A minibinder for a Kibdelosporangium Lrp/AsnC regulator

The binder covers a helix, the edge of a strand and the loop between them on an Lrp/AsnC family transcriptional regulator from Kibdelosporangium. All structures and outcomes here are predictions from a structural model, plausible but never measured.

Target sequence: MPDPGTLDSVDVAILRILQADGRIANKDLAAQVGVAPSTCLDRVARLKRLGVIIGYTATVSPEAVGRSVQAMLAVQLQPHARPLIDPFVKHVQSLPETVALHHVTGGSDFMVHVACHSTGDLQRLVLDEYTSRREVGRVETHLIFSTWAGGPVLPPP

Starting binder, 74 residues: MRRRRRRVEFEEVELKNNKYVLQLRVVYDKDTGVYSLESIVKNKKTDNYSVFKFRTSDKEELDKFIDDLIEVVR

Predicted starting complex, target first:
Amino acid sequence: MPDPGTLDSVDVAILRILQADGRIANKDLAAQVGVAPSTCLDRVARLKRLGVIIGYTATVSPEAVGRSVQAMLAVQLQPHARPLIDPFVKHVQSLPETVALHHVTGGSDFMVHVACHSTGDLQRLVLDEYTSRREVGRVETHLIFSTWAGGPVLPPP
Amino acid sequence: MRRRRRRVEFEEVELKNNKYVLQLRVVYDKDTGVYSLESIVKNKKTDNYSVFKFRTSDKEELDKFIDDLIEVVR
Repeated sequence: MPDPGTLDSVDVAILRILQADGRIANKDLAAQVGVAPSTCLDRVARLKRLGVIIGYTATVSPEAVGRSVQAMLAVQLQPHARPLIDPFVKHVQSLPETVALHHVTGGSDFMVHVACHSTGDLQRLVLDEYTSRREVGRVETHLIFSTWAGGPVLPPP
Repeated sequence: MRRRRRRVEFEEVELKNNKYVLQLRVVYDKDTGVYSLESIVKNKKTDNYSVFKFRTSDKEELDKFIDDLIEVVR
């Protein structure tokens, strides 16, 4: 497990820049953080090896790809569903509408972020893929009207 | 204190078929001009249910949402 006390100011700067521009050329990243290119390469490789950088990805607009209806599904499983949690997670992960799945505390067991083509497709998704399953007890759907991104994930100050 | 006049614009609808029981409740708040829809769809095979809550001041948006839901359940 990485220790925030082992990440120095150069590591933090690298993390900040990569989270804004993951395709930045190494020479440009090195220049911005004030180190030699070989040092920058070593630092990035170390951050990956330590599991601090877990991957690179493209951020896609759901609206631009025809998935303009987004919702958070609050899913409560049946009381005796413990052995069925793993099959449930696998099922939800397999669905093309699933953006993210969170196992949470409180009145619900999971919060699932979904992106759908239409409200009709959202409602069909819930009926066909959630309430149809014996491990699911209740699904409450919350439409997402707006999303604002947070800043980069960095060590606490 | 809650305002009792909200229930004057109260409607409840139930639809059943072989797969589902759909219950709709719509409340219109005259003071705010907002419609509140609560829908419950029960899967008759599993006894599981979904709850959907929707608020809008736009009557056309409400009607489209209800029409879509009835079509999905049908």

The binder's fourth strand pairs with the target's strand from Gly137 to Thr141, while its helix rests against the target's helix around Gln123. Each mutant is compared with the current lead, the best design so far.

Is S50A an improvement or a regression over the starting binder? A large predicted improvement, and it becomes the current lead. Both side chains, on the fourth strand, only graze target Val126, Leu127, Thr131 and Val139. Binder Asn43 gains a hydrogen bond and packing with target Thr131, and binder Phe52 trades target Leu143 for Gln123. Removing a hydroxyl from these mostly nonpolar surroundings may let the sheet settle better.

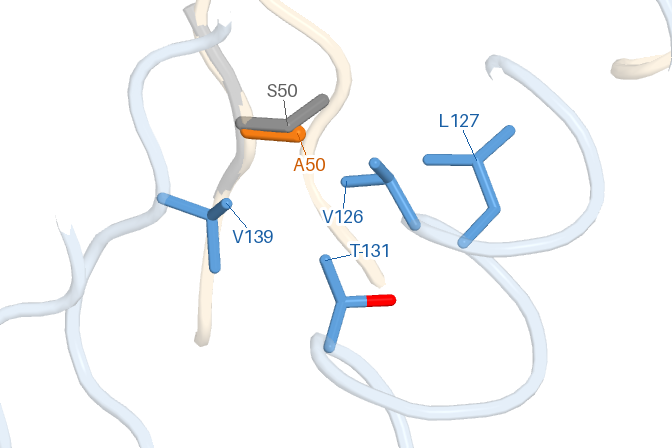
S50A beside target Val126, Leu127, Thr131 and Val139, with the old side chain gray, the new one orange and target residues blue. Only one of the repeated predictions is pictured each time, with dashes for its possible hydrogen bonds; a bond that most other predictions lack is treated as absent in the text.

Imagine the current lead with K44R: how would its affinity compare? Predicted affinity is roughly unchanged, so the lead stays. This binder loop position keeps its positive charge and makes no lasting target contact either way.

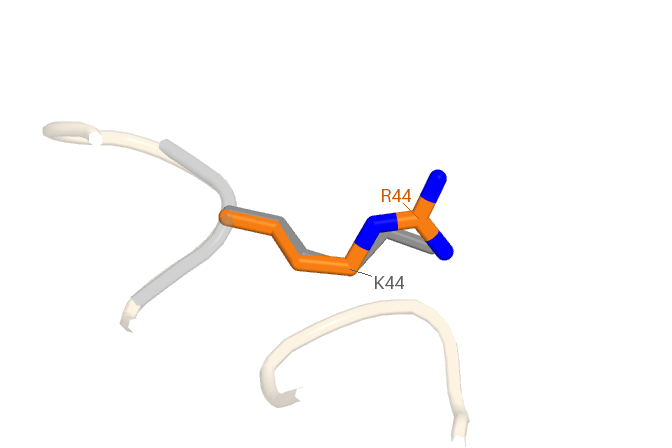
K44R, with no target residue close enough to draw.

What consequence does Y20L+V72L have for binding? Predicted binding becomes much weaker. On the binder's second strand, Tyr20 rests on target Leu127, which leucine hardly reaches. In the binder's helix, Leu72 keeps target Gln123 and Arg124 but exchanges Gly120 for Leu127. Binder Asn43 also loses target Thr131. Either replacement could be responsible.

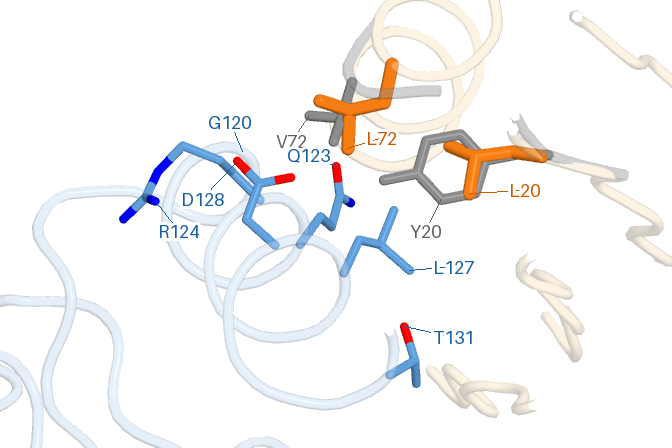
Y20L+V72L with target Gly120, Gln123, Arg124 and Leu127.

Would V41I+Y49L help or hurt the interaction? Neither, the model suggests, and the pair is dropped. On the binder's third strand, Ile41 meets target Leu127 as valine does. Binder Leu49 gives up the tyrosine's packing on target Arg138 but keeps the backbone hydrogen bonds to Gly137 and Val139, which need no particular side chain.

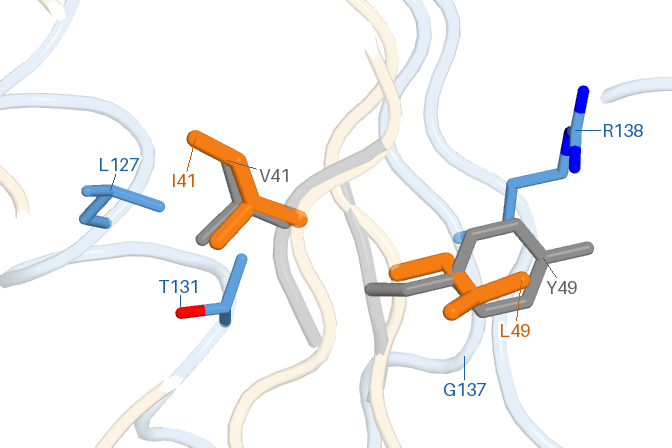
V41I+Y49L with target Leu127, Gly137 and Arg138.

What happens to binding with N48L+F54Y? It is predicted to get much weaker, with no reliable placement of the binder. Binder Asn48, on the fourth strand, hydrogen-bonds to target Gln78 and the backbone of Thr131, Arg133 and Val136. Leucine's side chain cannot make such bonds, a likely cause, although adding a hydroxyl to binder Phe54, beside target Leu143 and Phe145, may contribute.

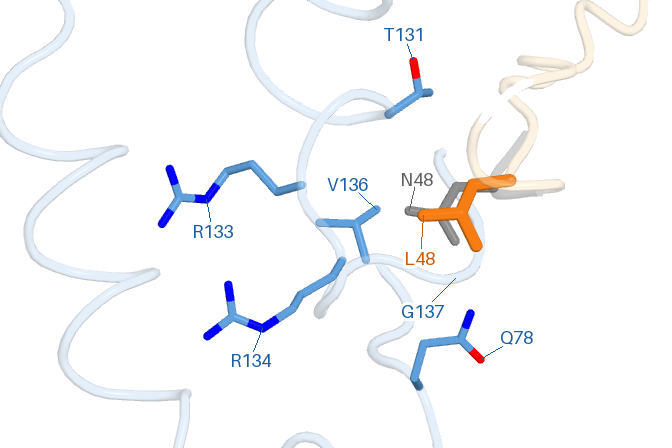
N48L with target Gln78, Thr131, Arg133 and Val136.

Is N48W+Y49L an improvement or a regression? A large predicted regression, leaving the binding arrangement uncertain. Binder Leu49 is tolerated alongside V41I, so suspicion falls on the tryptophan, probably too bulky for the target loop where the small amide of binder Asn48 fits.

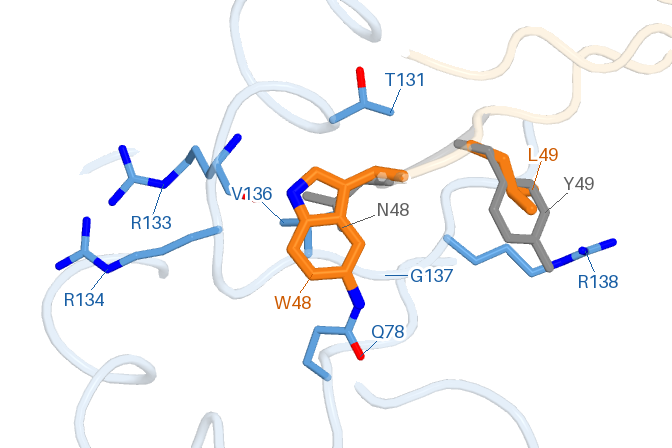
N48W+Y49L with target Gln78, Thr131, Val136 and Arg138.

How would the affinity of an N43Y+N48Y mutant compare with the current lead's? It is predicted to be far lower, and the model finds no convincing fit. Both binder asparagines hydrogen-bond to target Thr131, Asn43 from the third strand. Tyrosine's hydroxyl sits at the end of a large ring and probably cannot reproduce that geometry, though the two effects cannot be separated.

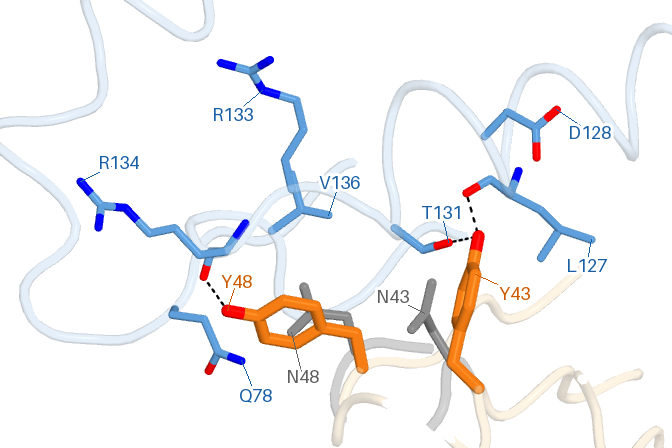
N43Y+N48Y with target Gln78, Thr131, Arg133 and Val136.

What does Y20L alone do to binding? Predicted binding becomes much weaker. Binder position 20 loses its hold on target Leu127, and binder Asn43 again parts from target Thr131. The ring may both cover Leu127 and support its neighbours. This replacement is enough to explain the Y20L+V72L result, leaving the effect of V72L unknown.

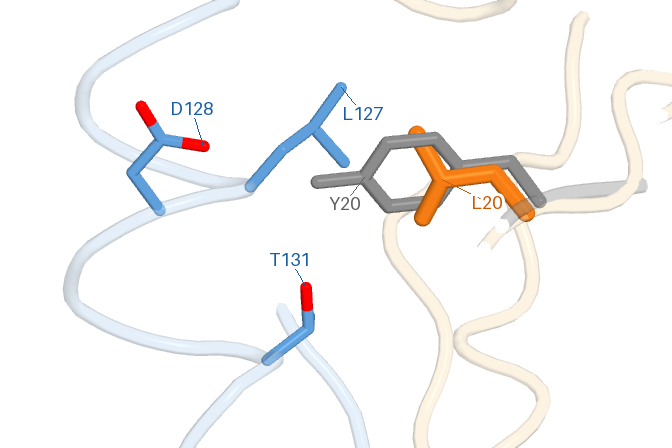
Y20L with target Leu127, Asp128 and Thr131.

Would F54Q help or hurt? Neither, by the prediction, so the lead stays. Binder Phe54, on the fourth strand, lies against target Leu143 and Phe145, whereas glutamine only brushes them. The ring's packing here seems dispensable.

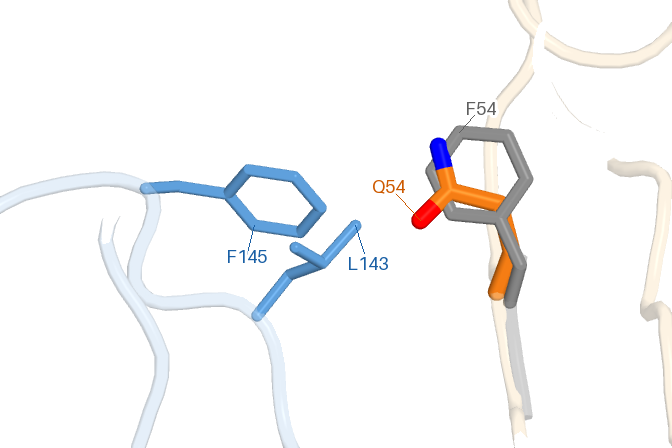
F54Q with target Leu143 and Phe145.

What happens if we go with N48I+V51K? Predicted binding falls sharply, and the binder has no dependable position. Isoleucine removes the side-chain hydrogen bonding of binder Asn48. Lysine replaces binder Val51, a good strand former that pairs with target Val139 and Thr141 and leans on Glu140. The result fits a need for Asn48, without isolating it.

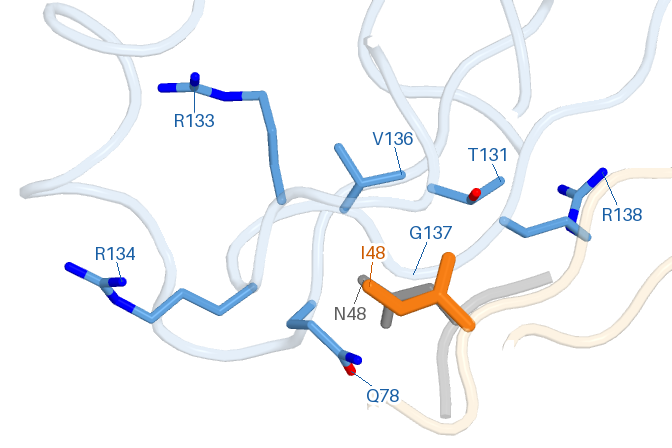
N48I with target Gln78, Thr131, Arg133 and Val136.

Is A50K+L69R an improvement or a regression? A large predicted regression, with no trustworthy model of the complex. Lysine brings length and charge to the mostly nonpolar site of binder Ala50, while arginine replaces binder Leu69, a helix residue lying against target Gln123. Either charge could be hard to accommodate.

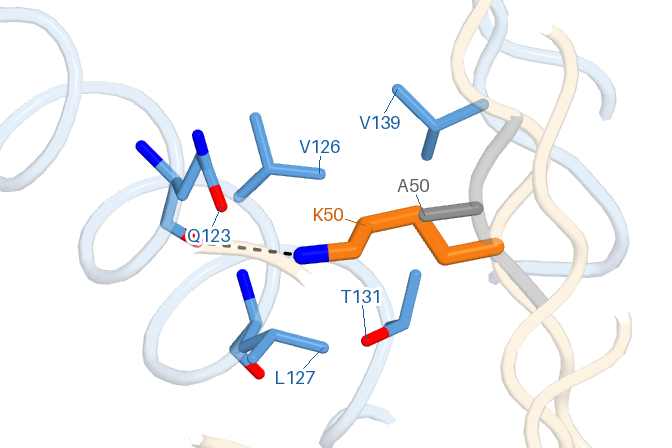
A50K with target Val126, Leu127, Thr131 and Val139.

Imagine a version differing only by K53N: how would its affinity compare? It is computed to be comparable, and the lead stays. Binder Lys53, on the fourth strand, forms a salt bridge with target Glu140, while asparagine scarcely reaches Glu140 or Thr141. The bridge apparently adds little, as is common where water competes for the charges.

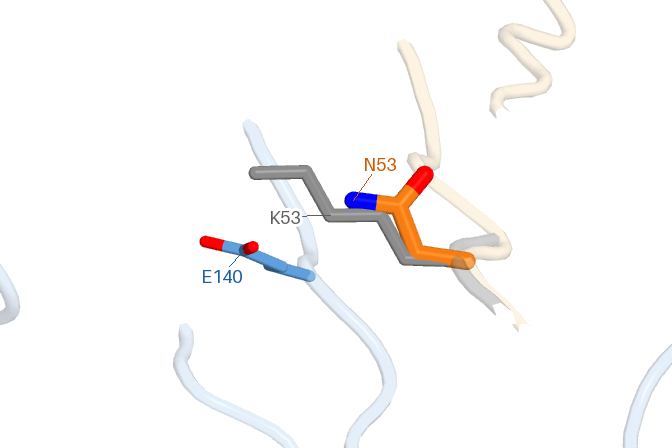
K53N with target Glu140.

What consequence does A50F+F52M have? Predicted binding becomes much weaker, and the binder's placement is unresolved. A ring at binder position 50 may crowd the target, while flexible methionine replaces binder Phe52, which spans target Gln123, Val126, Leu127 and Thr141. Both could contribute.

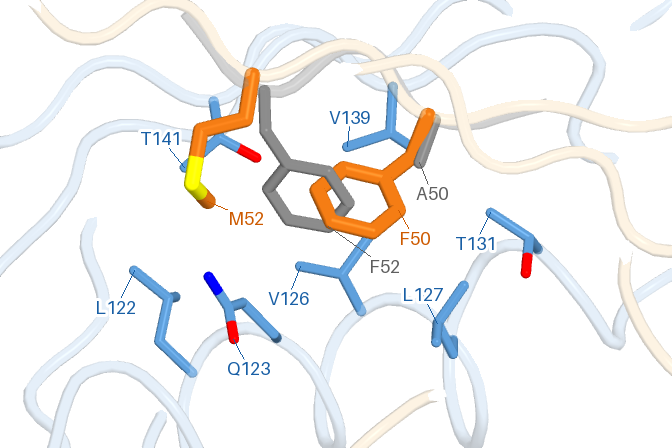
A50F+F52M with target Gln123, Val126, Leu127, Val139 and Thr141.

Would A50Y help or hurt? It is predicted to hurt greatly, again with no credible docking. As a single replacement, it suggests that the space between binder Ala50 and target Val126, Leu127, Thr131 and Val139 is too tight for a large side chain, consistent with the lysine and phenylalanine mutants.

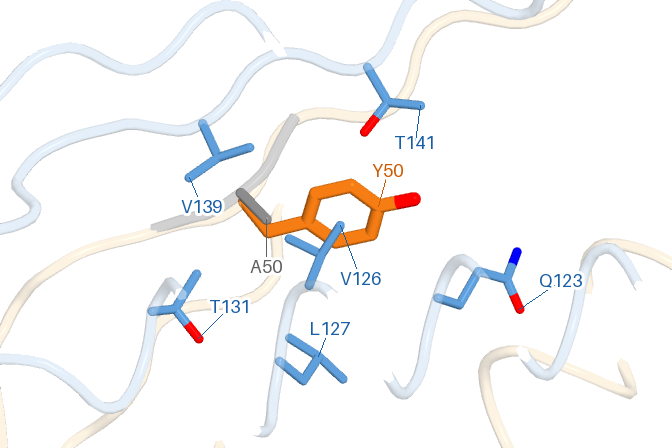
A50Y with target Val126, Leu127, Thr131 and Val139.

What happens to binding with V41A+F65W? It is predicted to get weaker. Binder Ala41 still reaches target Leu127. In the binder's helix, Trp65 keeps the phenylalanine's packing on target Thr119 and adds packing on Gln123 and Leu143, while binder Tyr20 gains hydrogen bonds to target Leu127 and Asp128. These added contacts do not explain the decline.

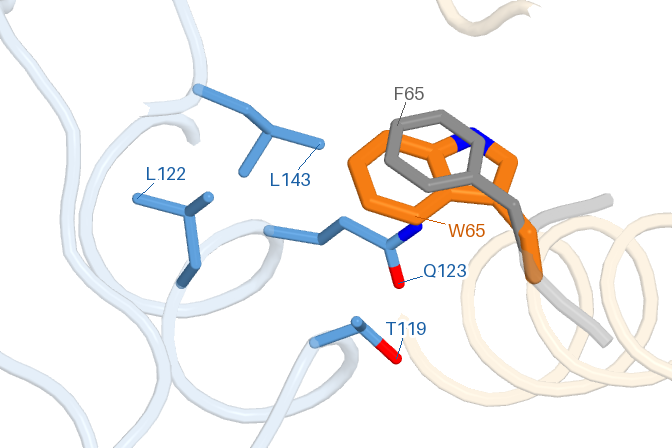
F65W with target Thr119, Leu122, Gln123 and Leu143.

Is F65L an improvement or a regression? A predicted regression. Binder Leu65 still meets target Thr119 but loses the backbone hydrogen bond to Gln123, and binder Phe52 slips from target Gln123, Val126 and Leu127 toward Leu143. Binder Phe65 may help hold that neighbouring ring in place.

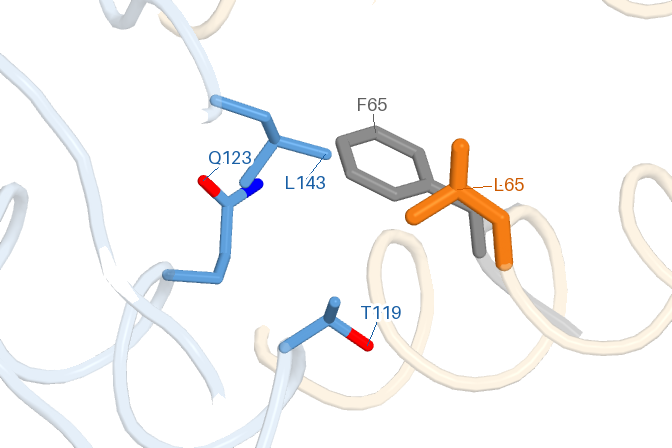
F65L with target Thr119, Gln123 and Leu143.

How would the affinity of V51S+F65A compare with the current lead's? It is expected to be far lower. Binder Ser51 keeps the strand pairing but no longer leans on target Glu140, and binder Ala65 has no persistent target contact. Binder Phe52 shifts off target Val126 and Leu127, and binder Lys53 loses its salt bridge. This echoes F65L, though the serine may share responsibility.

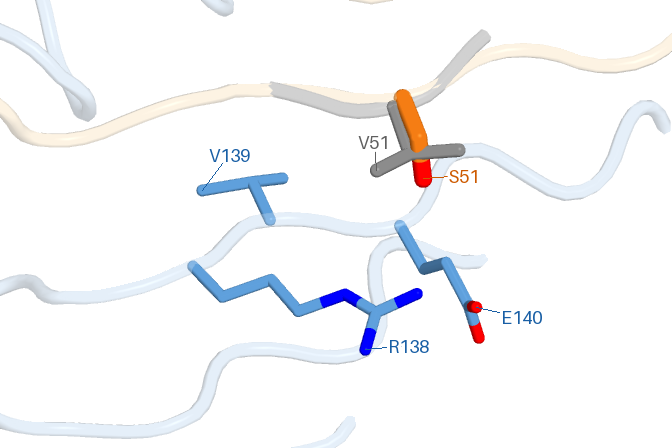
V51S with target Arg138, Val139 and Glu140.

What consequence does Y49L+E61Y have? Predicted binding becomes stronger, and this mutant becomes the current lead. Binder Leu49 again keeps the strand pairing and loses target Arg138. In the binder's helix, Glu61 makes no stable target contact, but tyrosine there lies against target Thr119, Leu143 and Phe145. An aromatic ring suits this largely nonpolar patch and is the likelier source of the gain, although it is never tested alone.

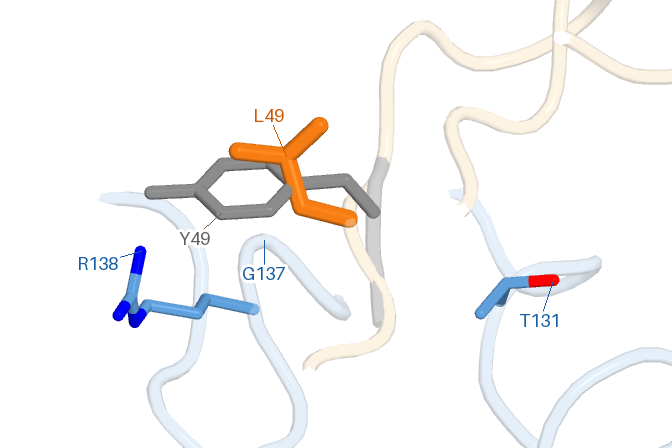
Y49L with target Thr131, Gly137 and Arg138.

Would V27A+F54L help or hurt? Neither, according to the model, so the lead stays. Binder position 27, on the second strand, has no regular target contact before or after. Binder Leu54 meets target Phe145 where phenylalanine meets Leu143, another sign that this position is tolerant.

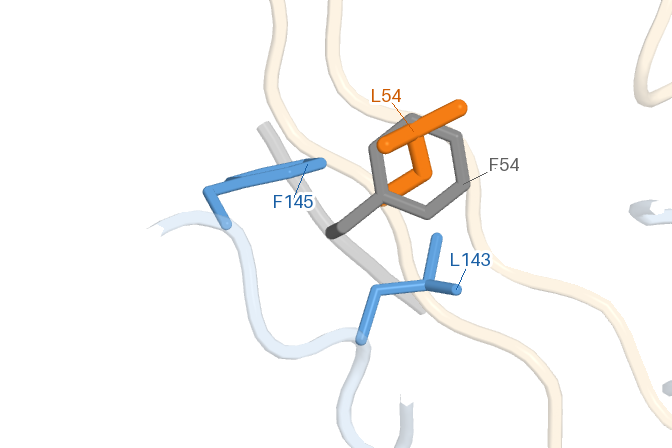
F54L with target Leu143 and Phe145.

The best design overall carries Y49L+S50A+E61Y. It is predicted to bind far better than the starting binder, with a confidently modelled interface.

Final binder: MRRRRRRVEFEEVELKNNKYVLQLRVVYDKDTGVYSLESIVKNKKTDNLAVFKFRTSDKEYLDKFIDDLIEVVR

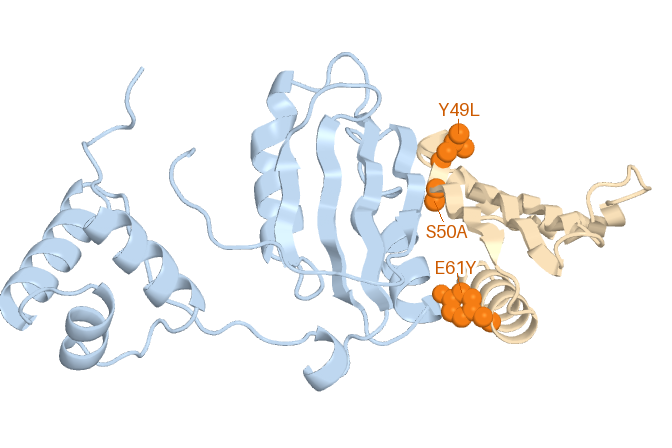
The whole final complex, with the target pale blue, the binder pale orange and side chains that differ from the start as orange spheres.

For this target, the predictions favor a binder strand paired with target Gly137, Val139 and Thr141, with a small nonpolar alanine at binder position 50. They favor keeping binder Asn48 and Asn43 for hydrogen bonds around target Thr131, although these are only ever replaced in combinations. Aromatic side chains appear to carry the packing: binder Tyr20 on target Leu127, binder Phe52 and Phe65 against the target helix, and probably binder Tyr61 over target Thr119, Leu143 and Phe145.

Binder positions 44, 49, 53 and 54 seem to allow some choice. The predictions argue against bulk at binder position 50, nonpolar or aromatic replacements for Asn48, and smaller side chains in place of Tyr20 or Phe65.